# Minibinder design review: AdhR

The target is the bacterial HTH-type transcriptional regulator AdhR.

Target sequence: MNYSISQFAQLTGFTIYTLRYYEKEGILKSSRQANNHRYYSEDDIEWVKFITRLKETGMPLKKIKEYAALRNIGTSTSFERMNLLTEHYANLEKQILSLNEHLSNLKLKIQHYQEQLKMNTN

Starting binder: GPLERRLERLKGRARRRERAYKRAVREHKAAGGKDPETERRALRAAEEYLQALKDASRVARRIADSQ

Predicted structure:
Amino acid sequence: MNYSISQFAQLTGFTIYTLRYYEKEGILKSSRQANNHRYYSEDDIEWVKFITRLKETGMPLKKIKEYAALRNIGTSTSFERMNLLTEHYANLEKQILSLNEHLSNLKLKIQHYQEQLKMNTN
Amino acid sequence: GPLERRLERLKGRARRRERAYKRAVREHKAAGGKDPETERRALRAAEEYLQALKDASRVARRIADSQ
Repeated sequence: MNYSISQFAQLTGFTIYTLRYYEKEGILKSSRQANNHRYYSEDDIEWVKFITRLKETGMPLKKIKEYAALRNIGTSTSFERMNLLTEHYANLEKQILSLNEHLSNLKLKIQHYQEQLKMNTN
Repeated sequence: GPLERRLERLKGRARRRERAYKRAVREHKAAGGKDPETERRALRAAEEYLQALKDASRVARRIADSQ
């Protein structure tokens, strides 16, 4: 199934501006139809959805571009691409760990004030 | 408490697994980046590292939930 840039934007939820920006940065490639109009495939939808998840979880644009460049080379870069994702996943798990520790400390502080307020009203 | 001590042990394990993962990646690159044995070791080290991080995160969440 082939899609125009407008159909592609609707399916992915991106603005046409964002899609053109991705093309400029080398993250997304488009193909040409017989009428010279850009088109995109189902694989391009999957690719943009994947890149979006990386971006939304805080992968720096520089690393996303590196991943895209490796992907364009082909399967010979599978280990390097896996390594980039491993490091990103590890960074996310470290953030989750840190946030849970901060949450614990915040809950203790809230409990302190709750107990203080109960004692003051008694 | 017991969960906090378990968390510290799991964080220590995660740090050791991270060093092992980084070492395995370096060894694979030093072998030319195409050697199947060093690749297999690096993949296993990555899996063990990510699991160690997940284990620590789960205990940290249990501590947060218990407060």

All structures and binding outcomes here come from computed models of the complex, not from measurements.

## 1. K11L/E18F

The binder edits K11L/E18F heavily underperform the starting design in silico, so it remains the parent, the best design so far. On binder helix 1, K11 and E18 form salt bridges with target E101 and K94, respectively. With hydrophobic replacements, the binder cannot be placed reliably. Lost charge pairing is the likely cause, though neither edit is tested alone.

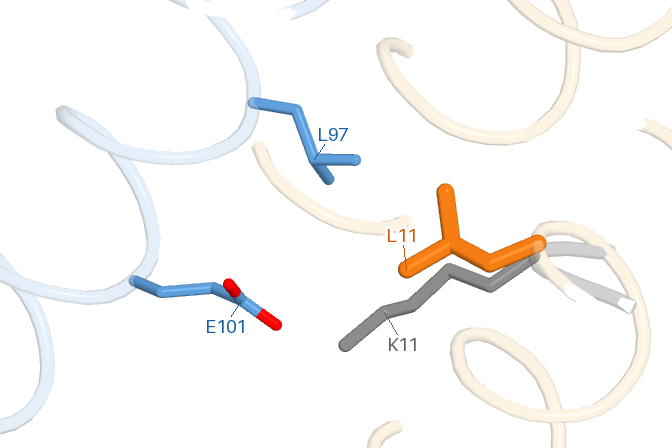
K11L is overlaid on the parent's pose, with the old side chain gray, the new one orange and target L97 and E101 blue. Each close-up shows one of several predicted models, with close polar atoms joined by dashes; the text follows the consensus of the predictions, so the two can differ.

## 2. A56I

The calculation strongly disfavors A56I. On binder helix 2, A56 just grazes target L97, and with isoleucine no dependable binding mode emerges. A hydrophobic neighbor need not mean spare room: the branched side chain probably crowds the helices apart.

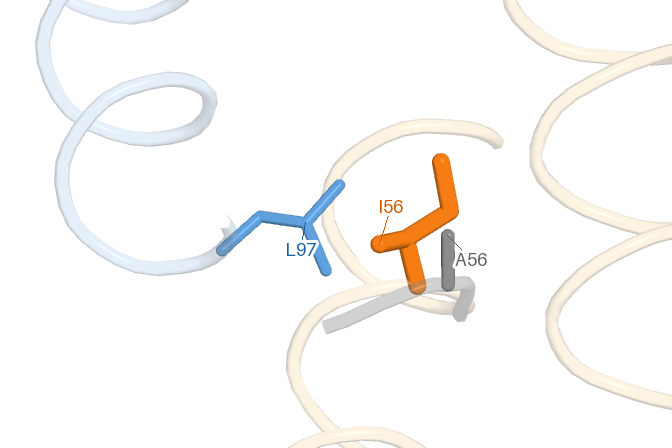
A56I is shown beside target L97.

## 3. L7K

L7K performs about as well as the parent in silico and is not kept. Leucine on binder helix 1 only brushes target L97 and E101, whereas lysine forms a salt bridge with E101. Binder K11 already pairs with that glutamate, so a second positive partner may add little.

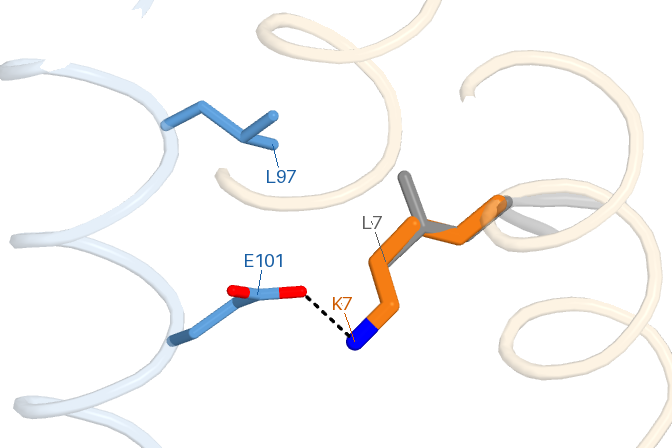
L7K is shown with target L97 and E101.

## 4. H28M/Y49L

H28M/Y49L underperforms in silico. In the parent, H28 on helix 1 rests against target F79, and Y49 on helix 2 covers target A90. Replacing both rings with nonaromatic side chains leaves the docking uncertain. Their flat shapes may matter, but the two effects cannot be separated.

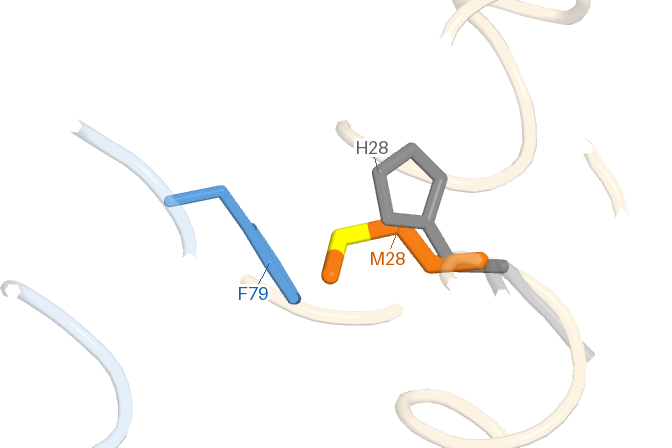
H28M is overlaid on the parent's pose beside target F79.

## 5. A60R

A60R is disfavored by the calculation. Binder A60, on helix 2, lies just within reach of target L97, N100 and S104, and the arginine variant has no trustworthy placement. A long, charged side chain probably fits poorly where the helices run so close.

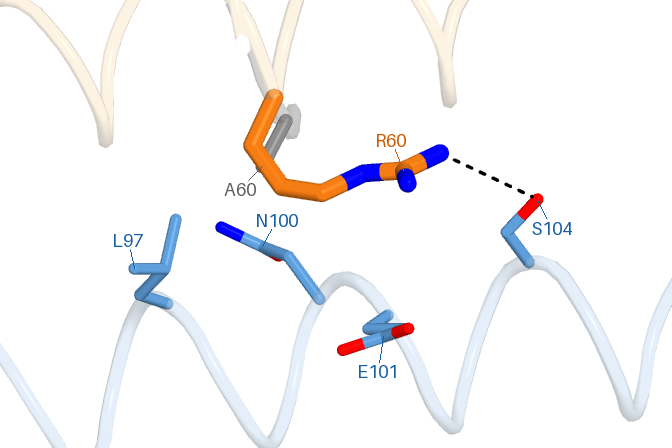
A60R is shown among target L97, N100, E101 and S104.

## 6. R5E/E39L

In silico, R5E/E39L underperforms the parent. Binder position 5, on helix 1, has no consistent target contact before or after. On helix 2, E39 lies against target F79, but L39 meets target Y113, Q116 and L117 in a shifted pose. Binder K54 loses its contact with target Y89, and binder S57 its hydrogen bond to target E93. Leucine may draw the binder toward a competing patch, although R5E could also contribute.

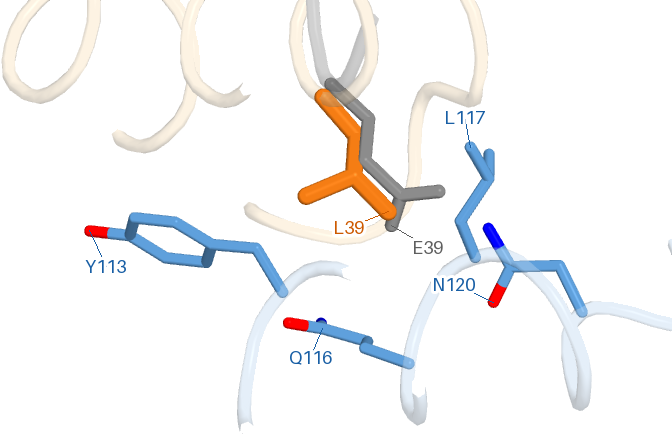
E39L is shown with target Y113, Q116, L117 and N120, with the parent overlaid on the variant's pose.

## 7. K54R

K54R outperforms the parent in silico and is carried forward. Lysine on binder helix 2 already leans on target Y89. Arginine keeps that contact, adds a hydrogen bond to the tyrosine and also lies against target E93. Its broad guanidinium group plausibly offers more surface and more hydrogen-bonding options for the same charge.

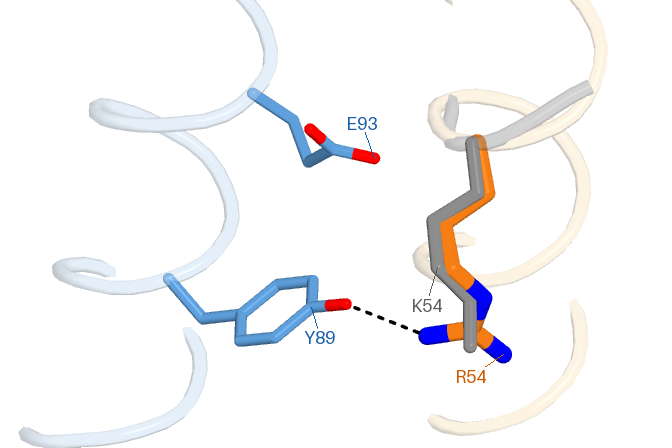
K54R is shown with target Y89 and E93.

## 8. H28K/R54G

H28K/R54G is sharply disfavored relative to the new parent, and the calculation finds no convincing complex. The binder gives up both the histidine ring against target F79 and the arginine against target Y89 and E93. Glycine may also loosen helix 2, but either edit could account for the decline.

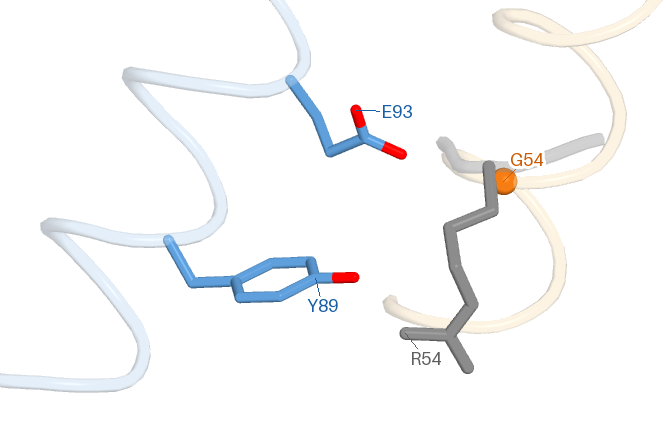
R54G is overlaid on the parent's pose near target Y89 and E93.

## 9. S57V

S57V comes out roughly level in silico, so serine stays. On binder helix 2, S57 hydrogen-bonds to the backbone of target E93. Valine instead makes hydrophobic contact with target I96 and L97, while binder R54 loses its packing against target Y89 and E93. The gains and losses appear to cancel.

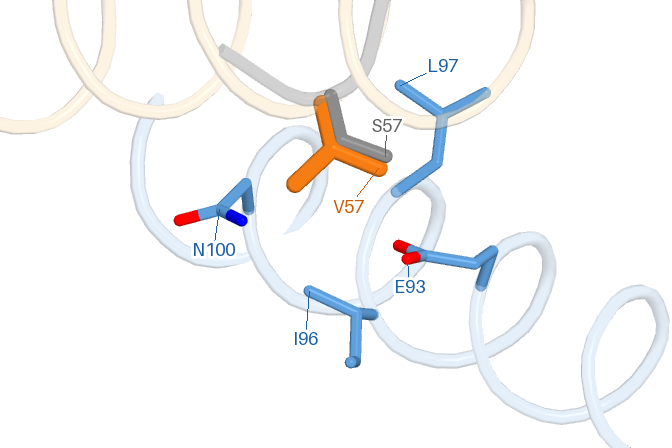
S57V is shown with target E93, I96, L97 and N100.

## 10. K34T

The calculation is largely indifferent to K34T, which is not retained. In the binder's connecting loop, K34 skims target S76, while threonine has no lasting partner. Binder Q67 gains a contact with target K107, to no evident benefit. Position 34 seems peripheral.

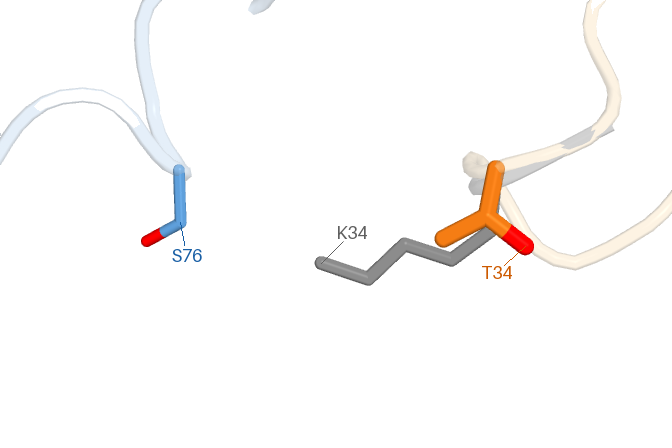
K34T is shown near target S76.

## 11. A64V

A64V is favored by the calculation and joins K54R in the parent. Near the end of binder helix 2, alanine touches target L103 and makes a backbone hydrogen bond to target K107. Valine preserves both and also reaches target N100 and S104. Binder Q67 gains a hydrogen bond to target S104 and a contact with target K107. The modest extra bulk probably fills available space and steadies the binder's tail.

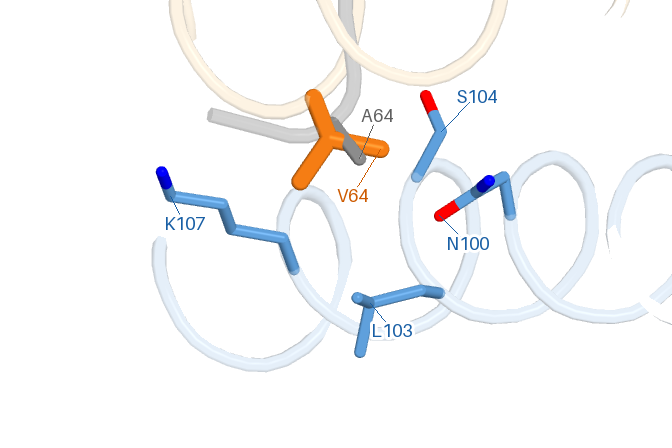
A64V is shown with target N100, L103, S104 and K107.

## 12. K29Y

K29Y makes no appreciable difference in silico and is left out. Lysine on binder helix 1 has no regular target partner, while tyrosine lies against target F79 and E80. The contacts do not explain why this added surface brings no advantage.

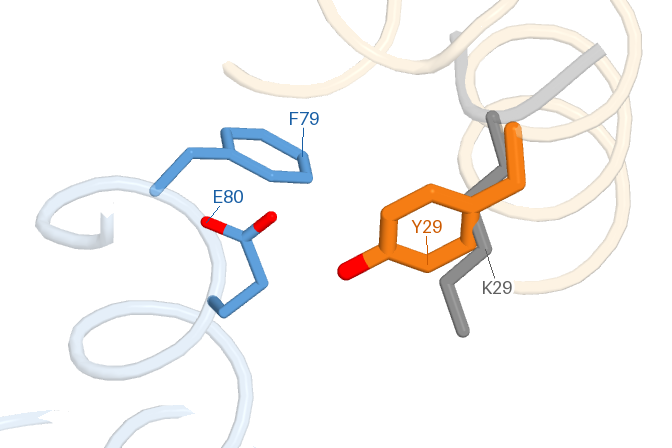
K29Y is shown beside target F79 and E80.

## 13. L7H

L7H underperforms the parent in silico. Binder L7 rests on target E101, whereas histidine hydrogen-bonds to it and contacts target L97. Binder K11 also reaches L97, and binder E8 no longer sits near the like charge of E101. These changes look helpful, so the contacts leave the result unexplained.

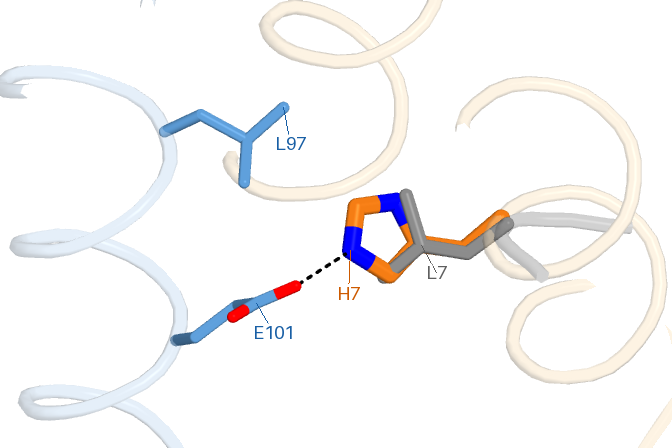
L7H is shown with target L97 and E101.

## 14. A42G/L43V

The calculation favors A42G/L43V, and both edits enter the parent. On binder helix 2, A42 sits against target F79, which glycine scarcely reaches. V43 keeps the contacts that leucine makes with target F79 and M82. Smaller residues may let this end settle more comfortably around the phenylalanine, but neither edit can be credited alone.

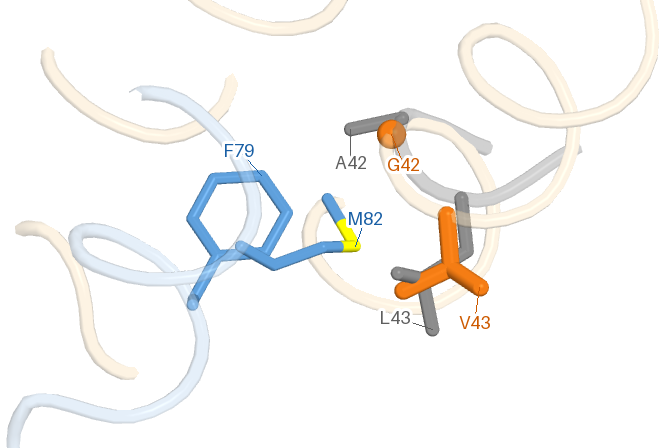
A42G/L43V is shown with target F79 and M82.

## 15. K11H/Y49K

K11H/Y49K underperforms by a wide margin in silico, with no reliable docking. In the parent, K11 pairs with target E101, while Y49 covers target A90 and hydrogen-bonds to target K94. Mostly neutral histidine is a poor salt-bridge partner, and lysine at binder position 49 could repel target K94. Both positions also feature in earlier disfavored pairs, but neither is ever edited alone.

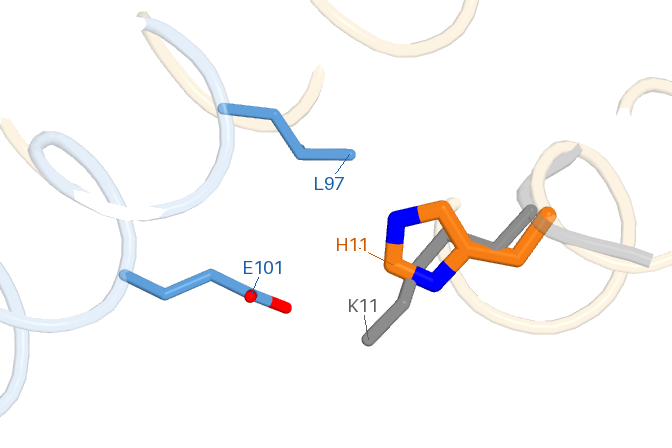
K11H is overlaid on the parent's pose near target L97 and E101.

## 16. E39S

E39S is strongly disfavored by the calculation. Binder E39 lies along target F79, and with serine the binder's placement becomes uncertain. Serine may be too short to cover the ring. Since the leucine variant in step 6 also underperforms, glutamate's combination of reach and a charged tip may be what suits this site.

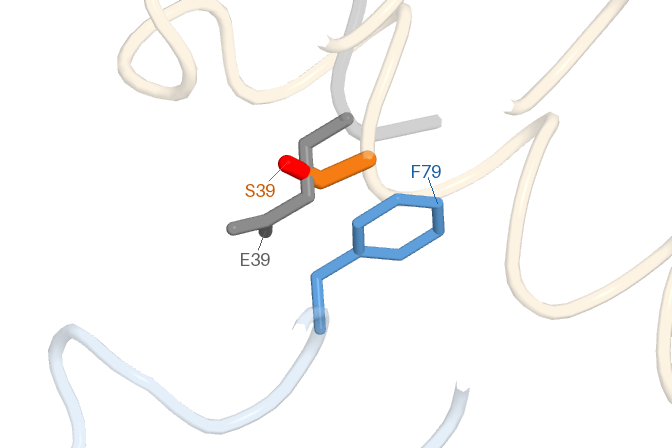
E39S is shown beside target F79.

## 17. K29Y

K29Y, now on the parent carrying A42G/L43V, again roughly ties in silico and is not kept. Where binder K29 has no persistent contact, tyrosine meets target F79 and E80, this time also hydrogen-bonding to E80. At the rim of the interface, such a bond may merely replace one with water.

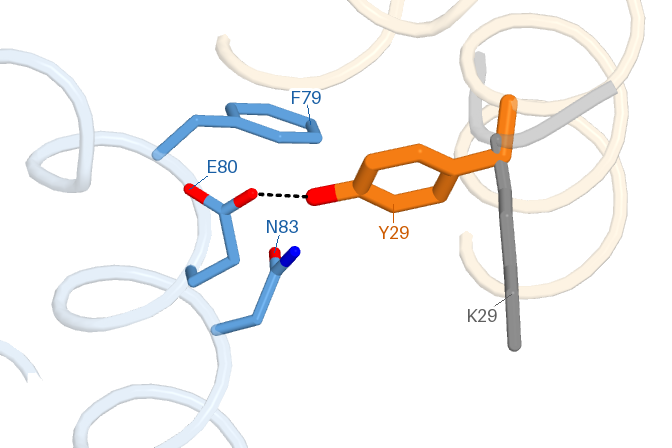
K29Y is shown with target F79, E80 and N83.

## Final design and target preferences

The best design overall comes from step 14 and carries A42G/L43V/K54R/A64V. It far outperforms the start in silico, and its interface is predicted with confidence.

Final binder: GPLERRLERLKGRARRRERAYKRAVREHKAAGGKDPETERRGVRAAEEYLQALRDASRVARRIVDSQ

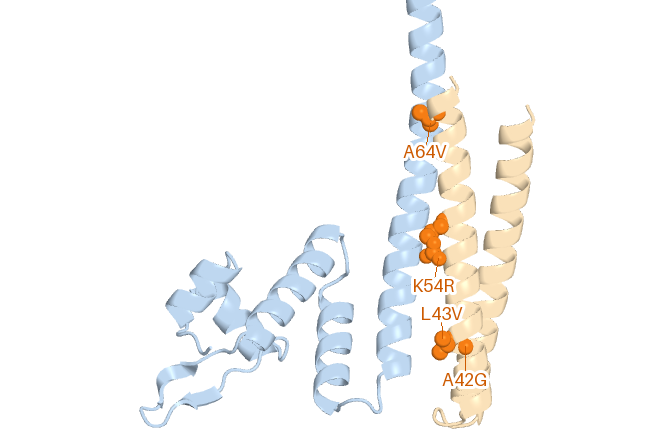
The whole final complex shows the target in pale blue, the binder in pale orange and side chains that differ from the start as orange spheres.

The predictions favor a binder whose two helices follow the target's helical surface from F79 to L108. Binder helix 2 supplies most of the packing: V43 against target F79 and M82, and Y49, L50 and L53 around target A90. Arginine is preferred to lysine at binder position 54, opposite target Y89, and valine to alanine at 64, opposite target N100, L103 and S104. Serine and valine serve about equally at 57.

Binder helix 1 supplies polar partners: K11 for target E101, E18 for target K94, K22 for target E87 and Y21 for target N83. Only paired edits probe the first two, and the last two are untested. Around target F79, the predictions favor keeping binder H28 and E39 alongside the compact G42/V43 pair.

The calculations argue against bulky replacements for binder A56 and A60, shortening E39, histidine at 7, and combinations that strip out salt bridges or interface rings. Extra contacts from binder positions 7 and 29 bring no predicted gain in binding. What they favor is modest reshaping of helix 2 residues that already touch the target, with the charge pairs left intact.